# Designing a minibinder against a Sphingomonas peptidase domain

The target is a Peptidase S24/S26A/S26B/S26C domain-containing protein from Sphingomonas.

Target sequence: MDDRQIIKAAWDAGRVTREQLAEALGVSVPSIGRLLREERQLKARERDAAFALIGVTKDIPEARRIPIIGLIAAGSWADAVQEPLGHTWTIKGGKNAFALRIDGDSMDRIALPGTSVVIDPDDRALLDGKQYAVMNELGEATFKTFRTDPARFEPASNNPRHKTITIGEDGFSIIGRAVEAVTDL

Starting binder: SKEERRRQYERYFAQQPDDKYTLTGEPVPAPILGKPAVNIPVYSEKYGEKIVKAVPDEELEKVQ

Structure prediction before any mutation:
């Protein structure tokens, strides 16, 4: 089923108005009209906004038990997975998800030390404003916010030790997209 | 050569079923979990914006 048809069904049922859709998607009401007539394509960000507005999920999420991995030097991923710090449950990050435990301040604008961050290692689309786990030239795993123009990974920390990684100028390795933070209290 | 690599990237993205991509900038080597990979600036029709795709070298090598 086309995602546009799902949105149209909600509109036909009176669950949402064209004006509400226009506001949620950040487009004009005539643009919603074209969308409902399938005369234009639905962008991914528009679909996400519309589905959030009308409360739709295409699949029932399945909770998975994932390993919590300490921040480690590069190279021995397979070994680190064999000795996890613990496990947590998530409905995010896809079937290969794992969690990284924050034990420093690389993400102190977003999350405190002791937070487990769920990583999707298969999400390889780098989007402006999204967070990623990356490994620097020293082999340290850190968290960064991706930005465009120029393509770069900016610190998510107030500590000046954490530097911007500029793609094309600096050495780094991508671990995956950070999709969820879980803190034990 | 540079042109041969560009044509390889174009073939790779033409084969991707999830979206329609157009190259928008110079690819840059950038490993994924320590394995060889490249960051490729593209326009994504699905997202409606320029993004960067991180693609493992082994996936690019499958495109002949």

Every structure and effect described here is a computer prediction, judged at the binding interface, and none is a measurement.

1. We begin with two swaps in the binder's fourth strand, p.Glu49Gln and p.Lys53Tyr, which together are expected to help. Glu49 forms a salt bridge with the target's Arg45, whereas Gln49 only brushes its Asp128. Lys53 rests against the target's Ala125, and Tyr53 reaches Arg124 as well. A neutral ring may suit an arginine neighbour better than another positive charge does, though we cannot separate the two swaps. Both go forward in the incumbent, our best design so far.

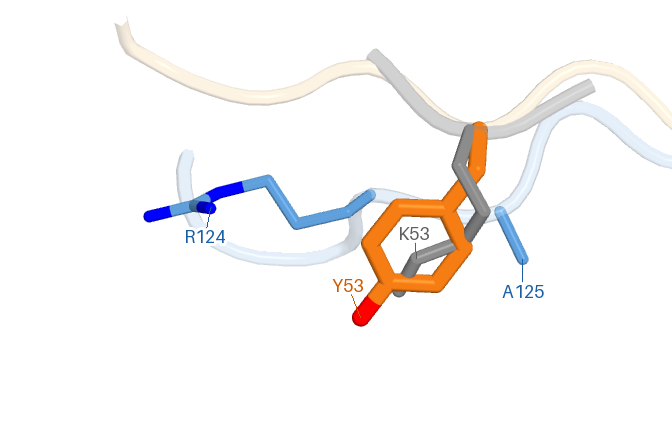
The p.Lys53Tyr swap beside the target's Arg124 and Ala125, with the old side chain in gray, the new one in orange and target residues in blue. Dashes in these pictures mark polar contacts in a single prediction; only those that persist from model to model count as bonds in the text.

2. Next come p.Leu33Phe, in a binder loop, and p.Val52Asp, in the fourth strand. The pair is expected to hurt badly. In the incumbent, Leu33 nestles against the target's Trp77 and Ile175, while Val52 pairs its backbone with Leu126 and touches both Leu126 and Phe146. The variant cannot be placed reliably on the target, so we have no new contacts to read. Burying a carboxylate among those hydrophobic residues is a plausible cause, and we drop both swaps.

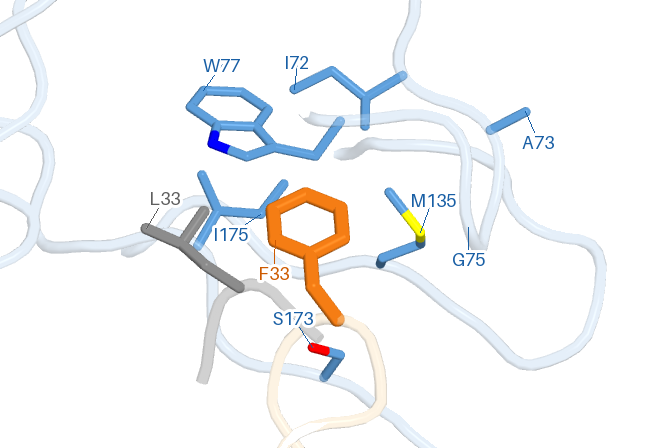
The p.Leu33Phe swap, overlaid on the earlier design's pose, near target residues including Trp77, Met135 and Ile175.

3. With p.Tyr53Phe and p.Glu59Lys, we again get a variant that is expected to hurt a great deal. Its position on the target is uncertain, but the old contacts offer a clue. Tyr53 lies against the target's Arg124 and Ala125, and Glu59, in the binder's second helix, forms a salt bridge with that same arginine. Phenylalanine removes only a hydroxyl, while lysine reverses a charge, which makes it the likelier culprit. The incumbent stays.

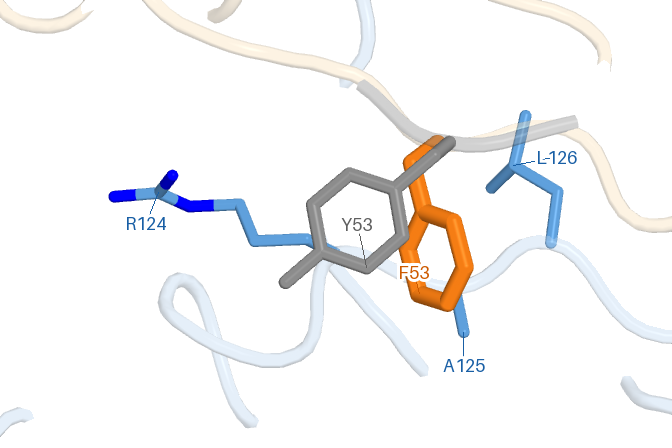
The p.Tyr53Phe swap, overlaid on the earlier design's pose, with the target's Arg124, Ala125 and Leu126.

4. This round combines p.Leu33Tyr with p.Val52Leu and is expected to hurt. Leu52 preserves valine's contacts with the target's Leu126 and Phe146. Tyr33 still meets Trp77 and Ile175, but loses the backbone hydrogen bond to Ile174. The binder's Val28 also slips away from Gly168, and its Pro31 fits less closely against Ser173. Perhaps the extra bulk unsettles the binder's second strand; we keep neither swap.

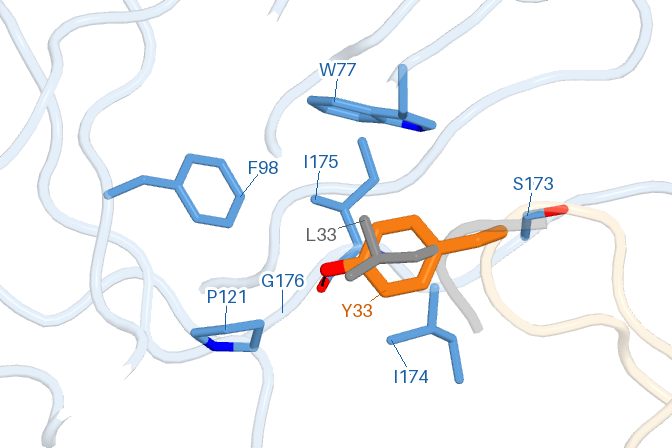
The p.Leu33Tyr swap among target residues including Trp77, Ile174 and Ile175.

5. A single swap in the fourth strand, p.Lys50Tyr, is expected to hurt severely. The binder's Lys50 forms a salt bridge with the target's Asp149, and with tyrosine there, no dependable binding arrangement emerges. Tyrosine cannot supply the positive charge, so we can infer that this pairing may help hold the binder in place. Lys50 stays.

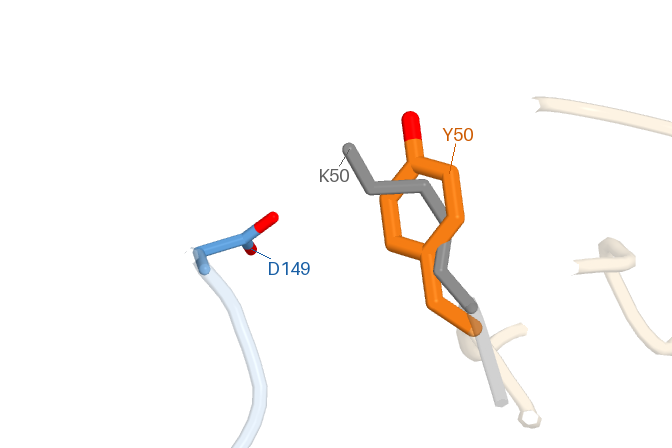
The p.Lys50Tyr swap, overlaid on the earlier design's pose, beside the target's Asp149.

6. Now take p.Ala30Ser, p.Leu33Phe and p.Tyr53Leu, a trio that is expected to hurt. Ala30, in the second strand, sits against the target's Phe172, which the more polar Ser30 only grazes. Leu53 holds on to Ala125 but gives up Arg124, and the binder's Val28 and Pro31 loosen as they do in round 4. Phe33 retains leucine's contacts, which adds to the suspicion that aspartate is the main problem in round 2. No single swap can be blamed here, and none is kept.

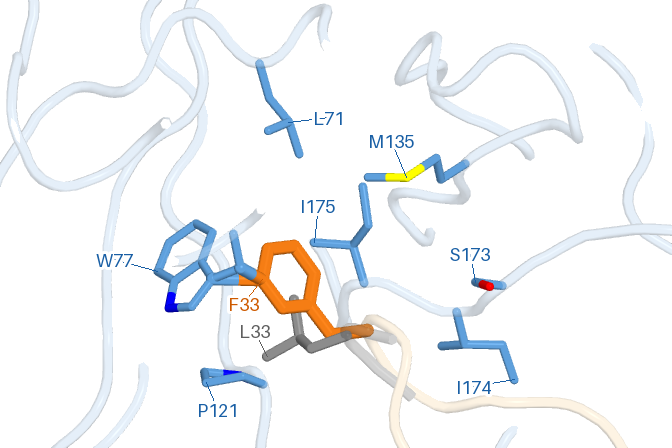
The p.Leu33Phe swap with target residues including Trp77, Ile174 and Ile175.

7. We turn to the binder's third strand, where p.Asn39Leu is expected to help greatly. Asn39 only skims the target's Leu126, Phe172 and Ile174. Leu39 settles against all of them and adds Ile167, while the backbone of the binder's Gly34 picks up a hydrogen bond to Ser173. The likely explanation is that a polar amide is a poor partner for this oily patch, whereas leucine is similar in size and can cover it without burying polar atoms. This becomes the incumbent.

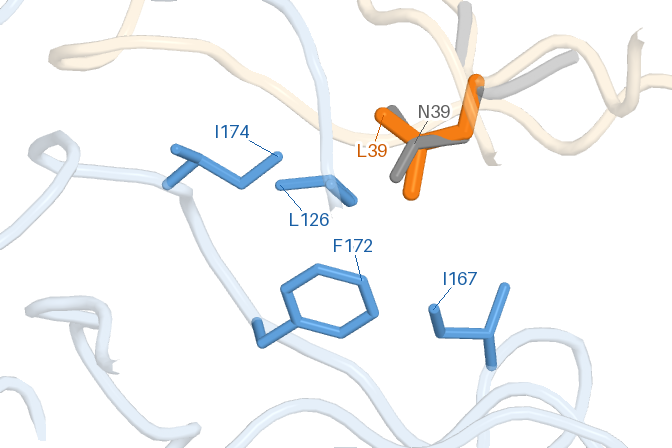
The p.Asn39Leu swap facing the target's Leu126, Ile167, Phe172 and Ile174.

8. Together, p.Ile32Ala and p.Leu39Ile are expected to hurt substantially. Ile32, in the second strand, lightly touches the target's Ser173 and Ile174, and Ala32 keeps only a faint contact with the latter. Ile39 retains just Phe172 from leucine's patch, and the binder's Pro31 and Gly34 lose their hydrogen bonds to Ser173. Isoleucine branches closer to the backbone than leucine, so shape may matter as much as hydrophobicity, although the smaller residue at 32 could share the blame. We keep the incumbent.

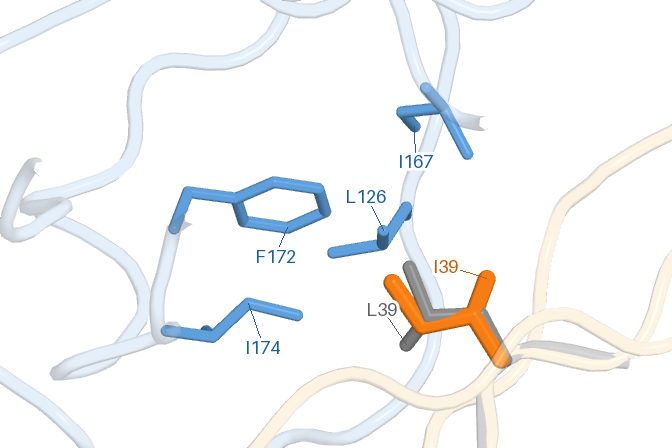
The p.Leu39Ile swap with the target's Leu126, Ile167, Phe172 and Ile174.

9. Here we have p.Pro31Leu, p.Tyr53Trp and p.Ala54Glu, and the combination is expected to hurt heavily. Trp53 keeps tyrosine's partners. Leu31 loses proline's backbone hydrogen bond to the target's Ser173, and the binder's Ala30 leaves Phe172. In the fourth strand, Ala54 simply pairs its backbone with the target's Arg124; Glu54 adds a further hydrogen bond there and presses against Arg124, Leu126 and Ile174. Those gains may come at the price of a charge beside hydrophobic side chains. All three swaps are set aside.

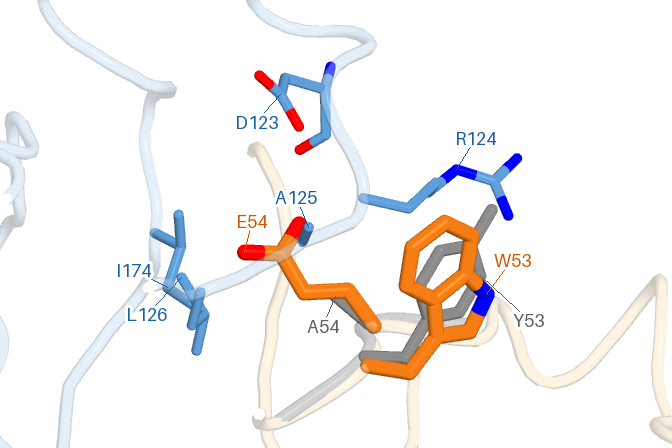
The p.Ala54Glu and p.Tyr53Trp swaps near the target's Asp123, Arg124, Ala125, Leu126 and Ile174.

10. On its own, p.Ala54Tyr is expected to hurt. Tyr54 keeps alanine's backbone pairing, hydrogen-bonds to the backbone of the target's Asp123, and lies against Arg124, Leu126 and Ile174. But look at the rest of the binder: Leu39 loses Ile174, Val28 loses Gly168, and Pro31 loses its hydrogen bond to Ser173. A large side chain at 54 seems to gain its contacts at the expense of others, a reading that also fits the glutamate variant. Alanine remains.

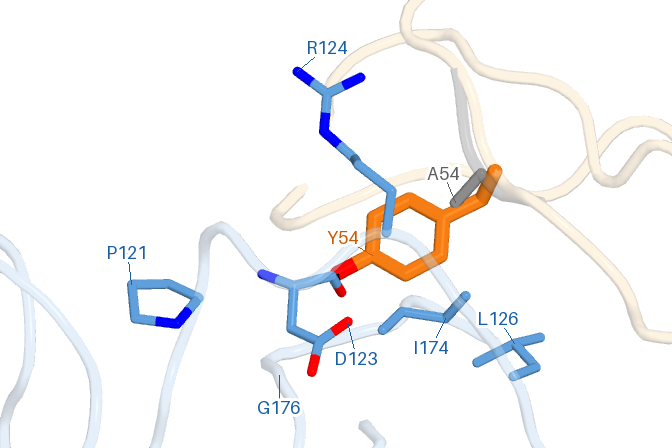
The p.Ala54Tyr swap among target residues including Asp123, Arg124, Leu126 and Ile174.

11. The next pair, p.Pro31Ile and p.Gly34Tyr, is expected to hurt. In the incumbent, both positions hydrogen-bond through their backbones to the target's Ser173, and both bonds disappear. Tyr34 instead reaches from its loop to Trp77 and Met135, and the binder's Ile51 gains Ala125, while its Ala30 loses Phe172. The new nonpolar contacts apparently fail to make up for the losses, and glycine's flexibility may matter to this loop. The incumbent stands.

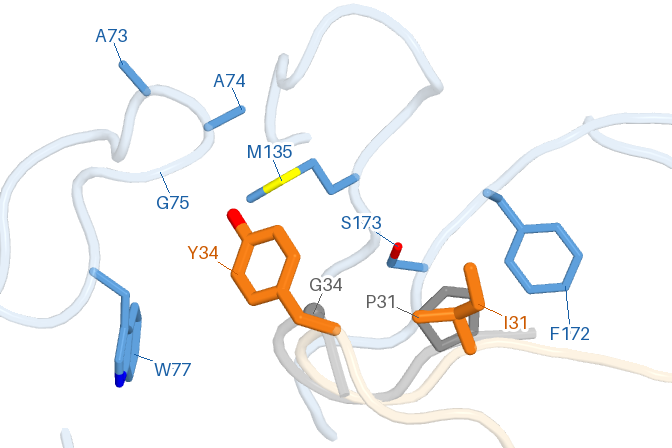
The p.Pro31Ile and p.Gly34Tyr swaps near target residues including Trp77, Met135, Phe172 and Ser173.

12. With p.Ile32Leu and p.Leu33Met, we expect essentially no change. Leu32 sits more firmly against the target's Ile174 than isoleucine does. Met33, like leucine, pairs its backbone with Ile174 and leans on Ile175. These positions seem to tolerate non-aromatic hydrophobic side chains of similar size, but with no clear gain, the incumbent is retained.

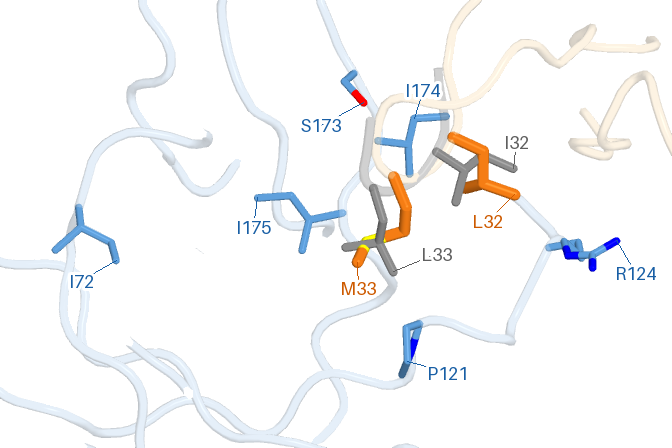
The p.Leu33Met and p.Ile32Leu swaps beside target residues including Ser173, Ile174 and Ile175.

13. Back in the second helix, p.Glu59Arg is expected to hurt. The salt bridge to the target's Arg124 gives way to two positive charges close together, and a new contact between the binder's Ala54 and Arg124 does not offset it. This round isolates position 59 and agrees with the lysine variant in round 3: the target's arginine appears to favor an acidic partner. Glu59 stays.

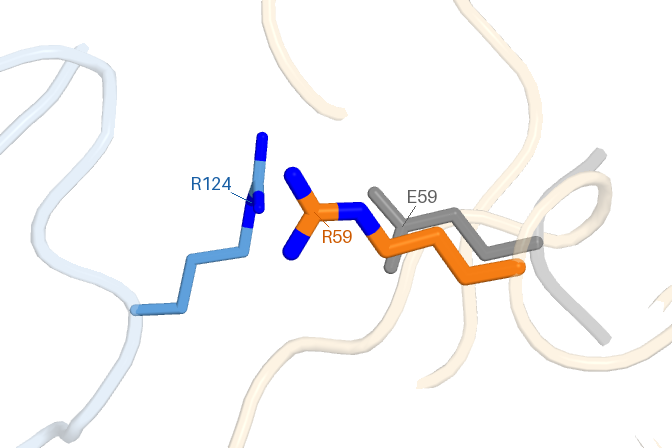
The p.Glu59Arg swap next to the target's Arg124.

14. In the second strand, p.Ala30Leu is expected to hurt. Leu30 keeps alanine's contact with the target's Phe172 and adds Ile174, while the binder's Leu33 gains a hydrogen bond to Ser173 and its Ile51 gains Ala125. However, Leu39 loses Phe172, and Val28 and Pro31 loosen against Gly168 and Ser173. The larger side chain may be competing with Leu39 for the same patch, so we stay with alanine.

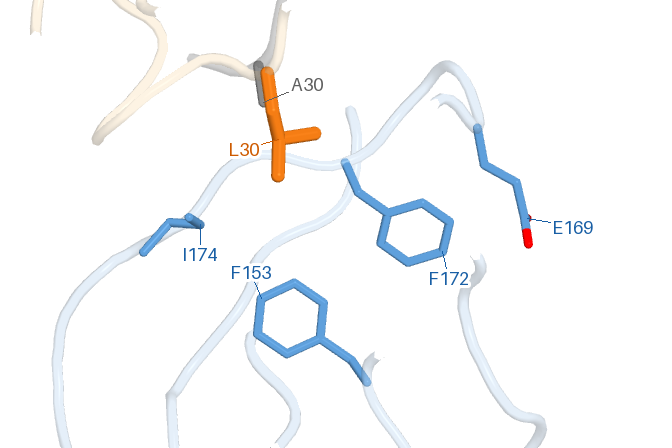
The p.Ala30Leu swap with the target's Phe153, Glu169, Phe172 and Ile174.

15. This round brings p.Gln8Leu, p.Pro31Lys and p.Val42Ala, which jointly are expected to help. Position 8, in the first helix, and position 42, in the third strand, make no lasting contact with the target before or after. Lys31 preserves proline's contacts with the target's Ser173 and Ile174, including the hydrogen bond that leucine and isoleucine variants lose. The binder's Leu33 gains a backbone hydrogen bond to Ser173, yet its Ala30 loses Phe172 and its Leu39 loses Leu126 and Phe172. The contacts do not readily explain the improvement, and no one swap can take the credit. All three go forward.

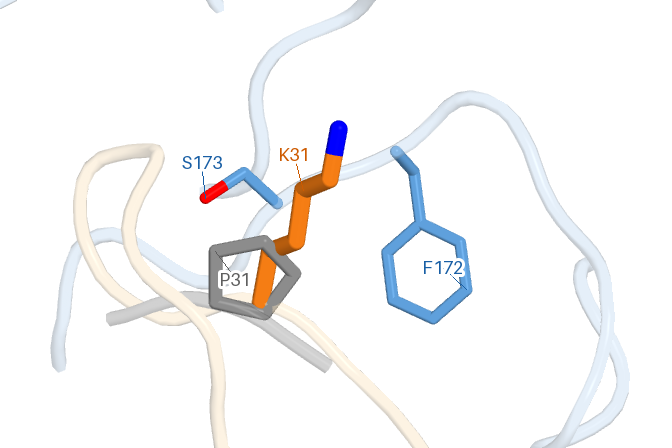
The p.Pro31Lys swap beside the target's Phe172 and Ser173.

That incumbent is the best design overall. It carries p.Gln8Leu, p.Pro31Lys, p.Asn39Leu, p.Val42Ala, p.Glu49Gln and p.Lys53Tyr, and is predicted to be far better than the start, with a confidently modelled interface.

Final binder: SKEERRRLYERYFAQQPDDKYTLTGEPVPAKILGKPAVLIPAYSEKYGQKIVYAVPDEELEKVQ

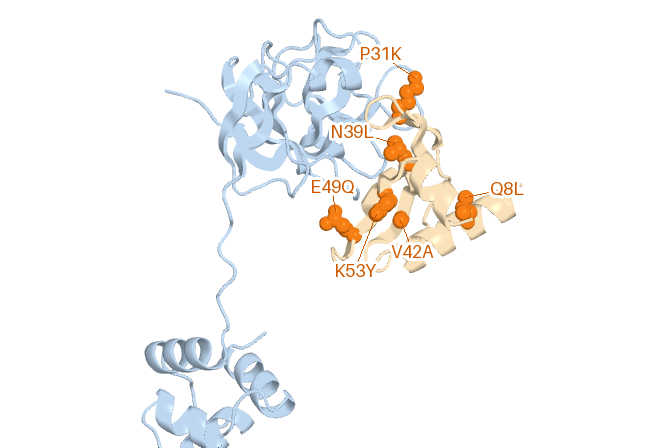
The whole final complex, with the target in pale blue, the binder in pale orange and the side chains that differ from the start as orange spheres.

So what does this target want? The predictions favor a binder that makes backbone hydrogen bonds along two stretches: binder residues 31, 33 and 34 with the target's Ser173 and Ile174, and binder residues 52 and 54 with its Leu126 and Arg124. Around these, they favor moderately sized hydrophobic side chains. The clearest case is the binder's Leu39, which ends up against Ile167 and Ile174. It is joined by Val52 against Leu126, Phe146 and Ile167, Leu33 against Trp77 and Ile175, Val28 against Ile167 and Gly168, and Tyr47 and Ile51 against Leu127.

The predictions also favor complementary charges, with the binder's Lys50 facing Asp149 and its Glu59 facing Arg124. Tyr53 and Pro56 rest against that arginine too, although the evidence for tyrosine comes only from combined swaps.

What they disfavor is removing the charge at 50, reversing it at 59, or enlarging the alanines at 30 and 54. More tentatively, they argue against an acid at 52, isoleucine at 39 and replacing Gly34. A larger side chain that adds contacts of its own is still expected to hurt here when it loosens the ones around it.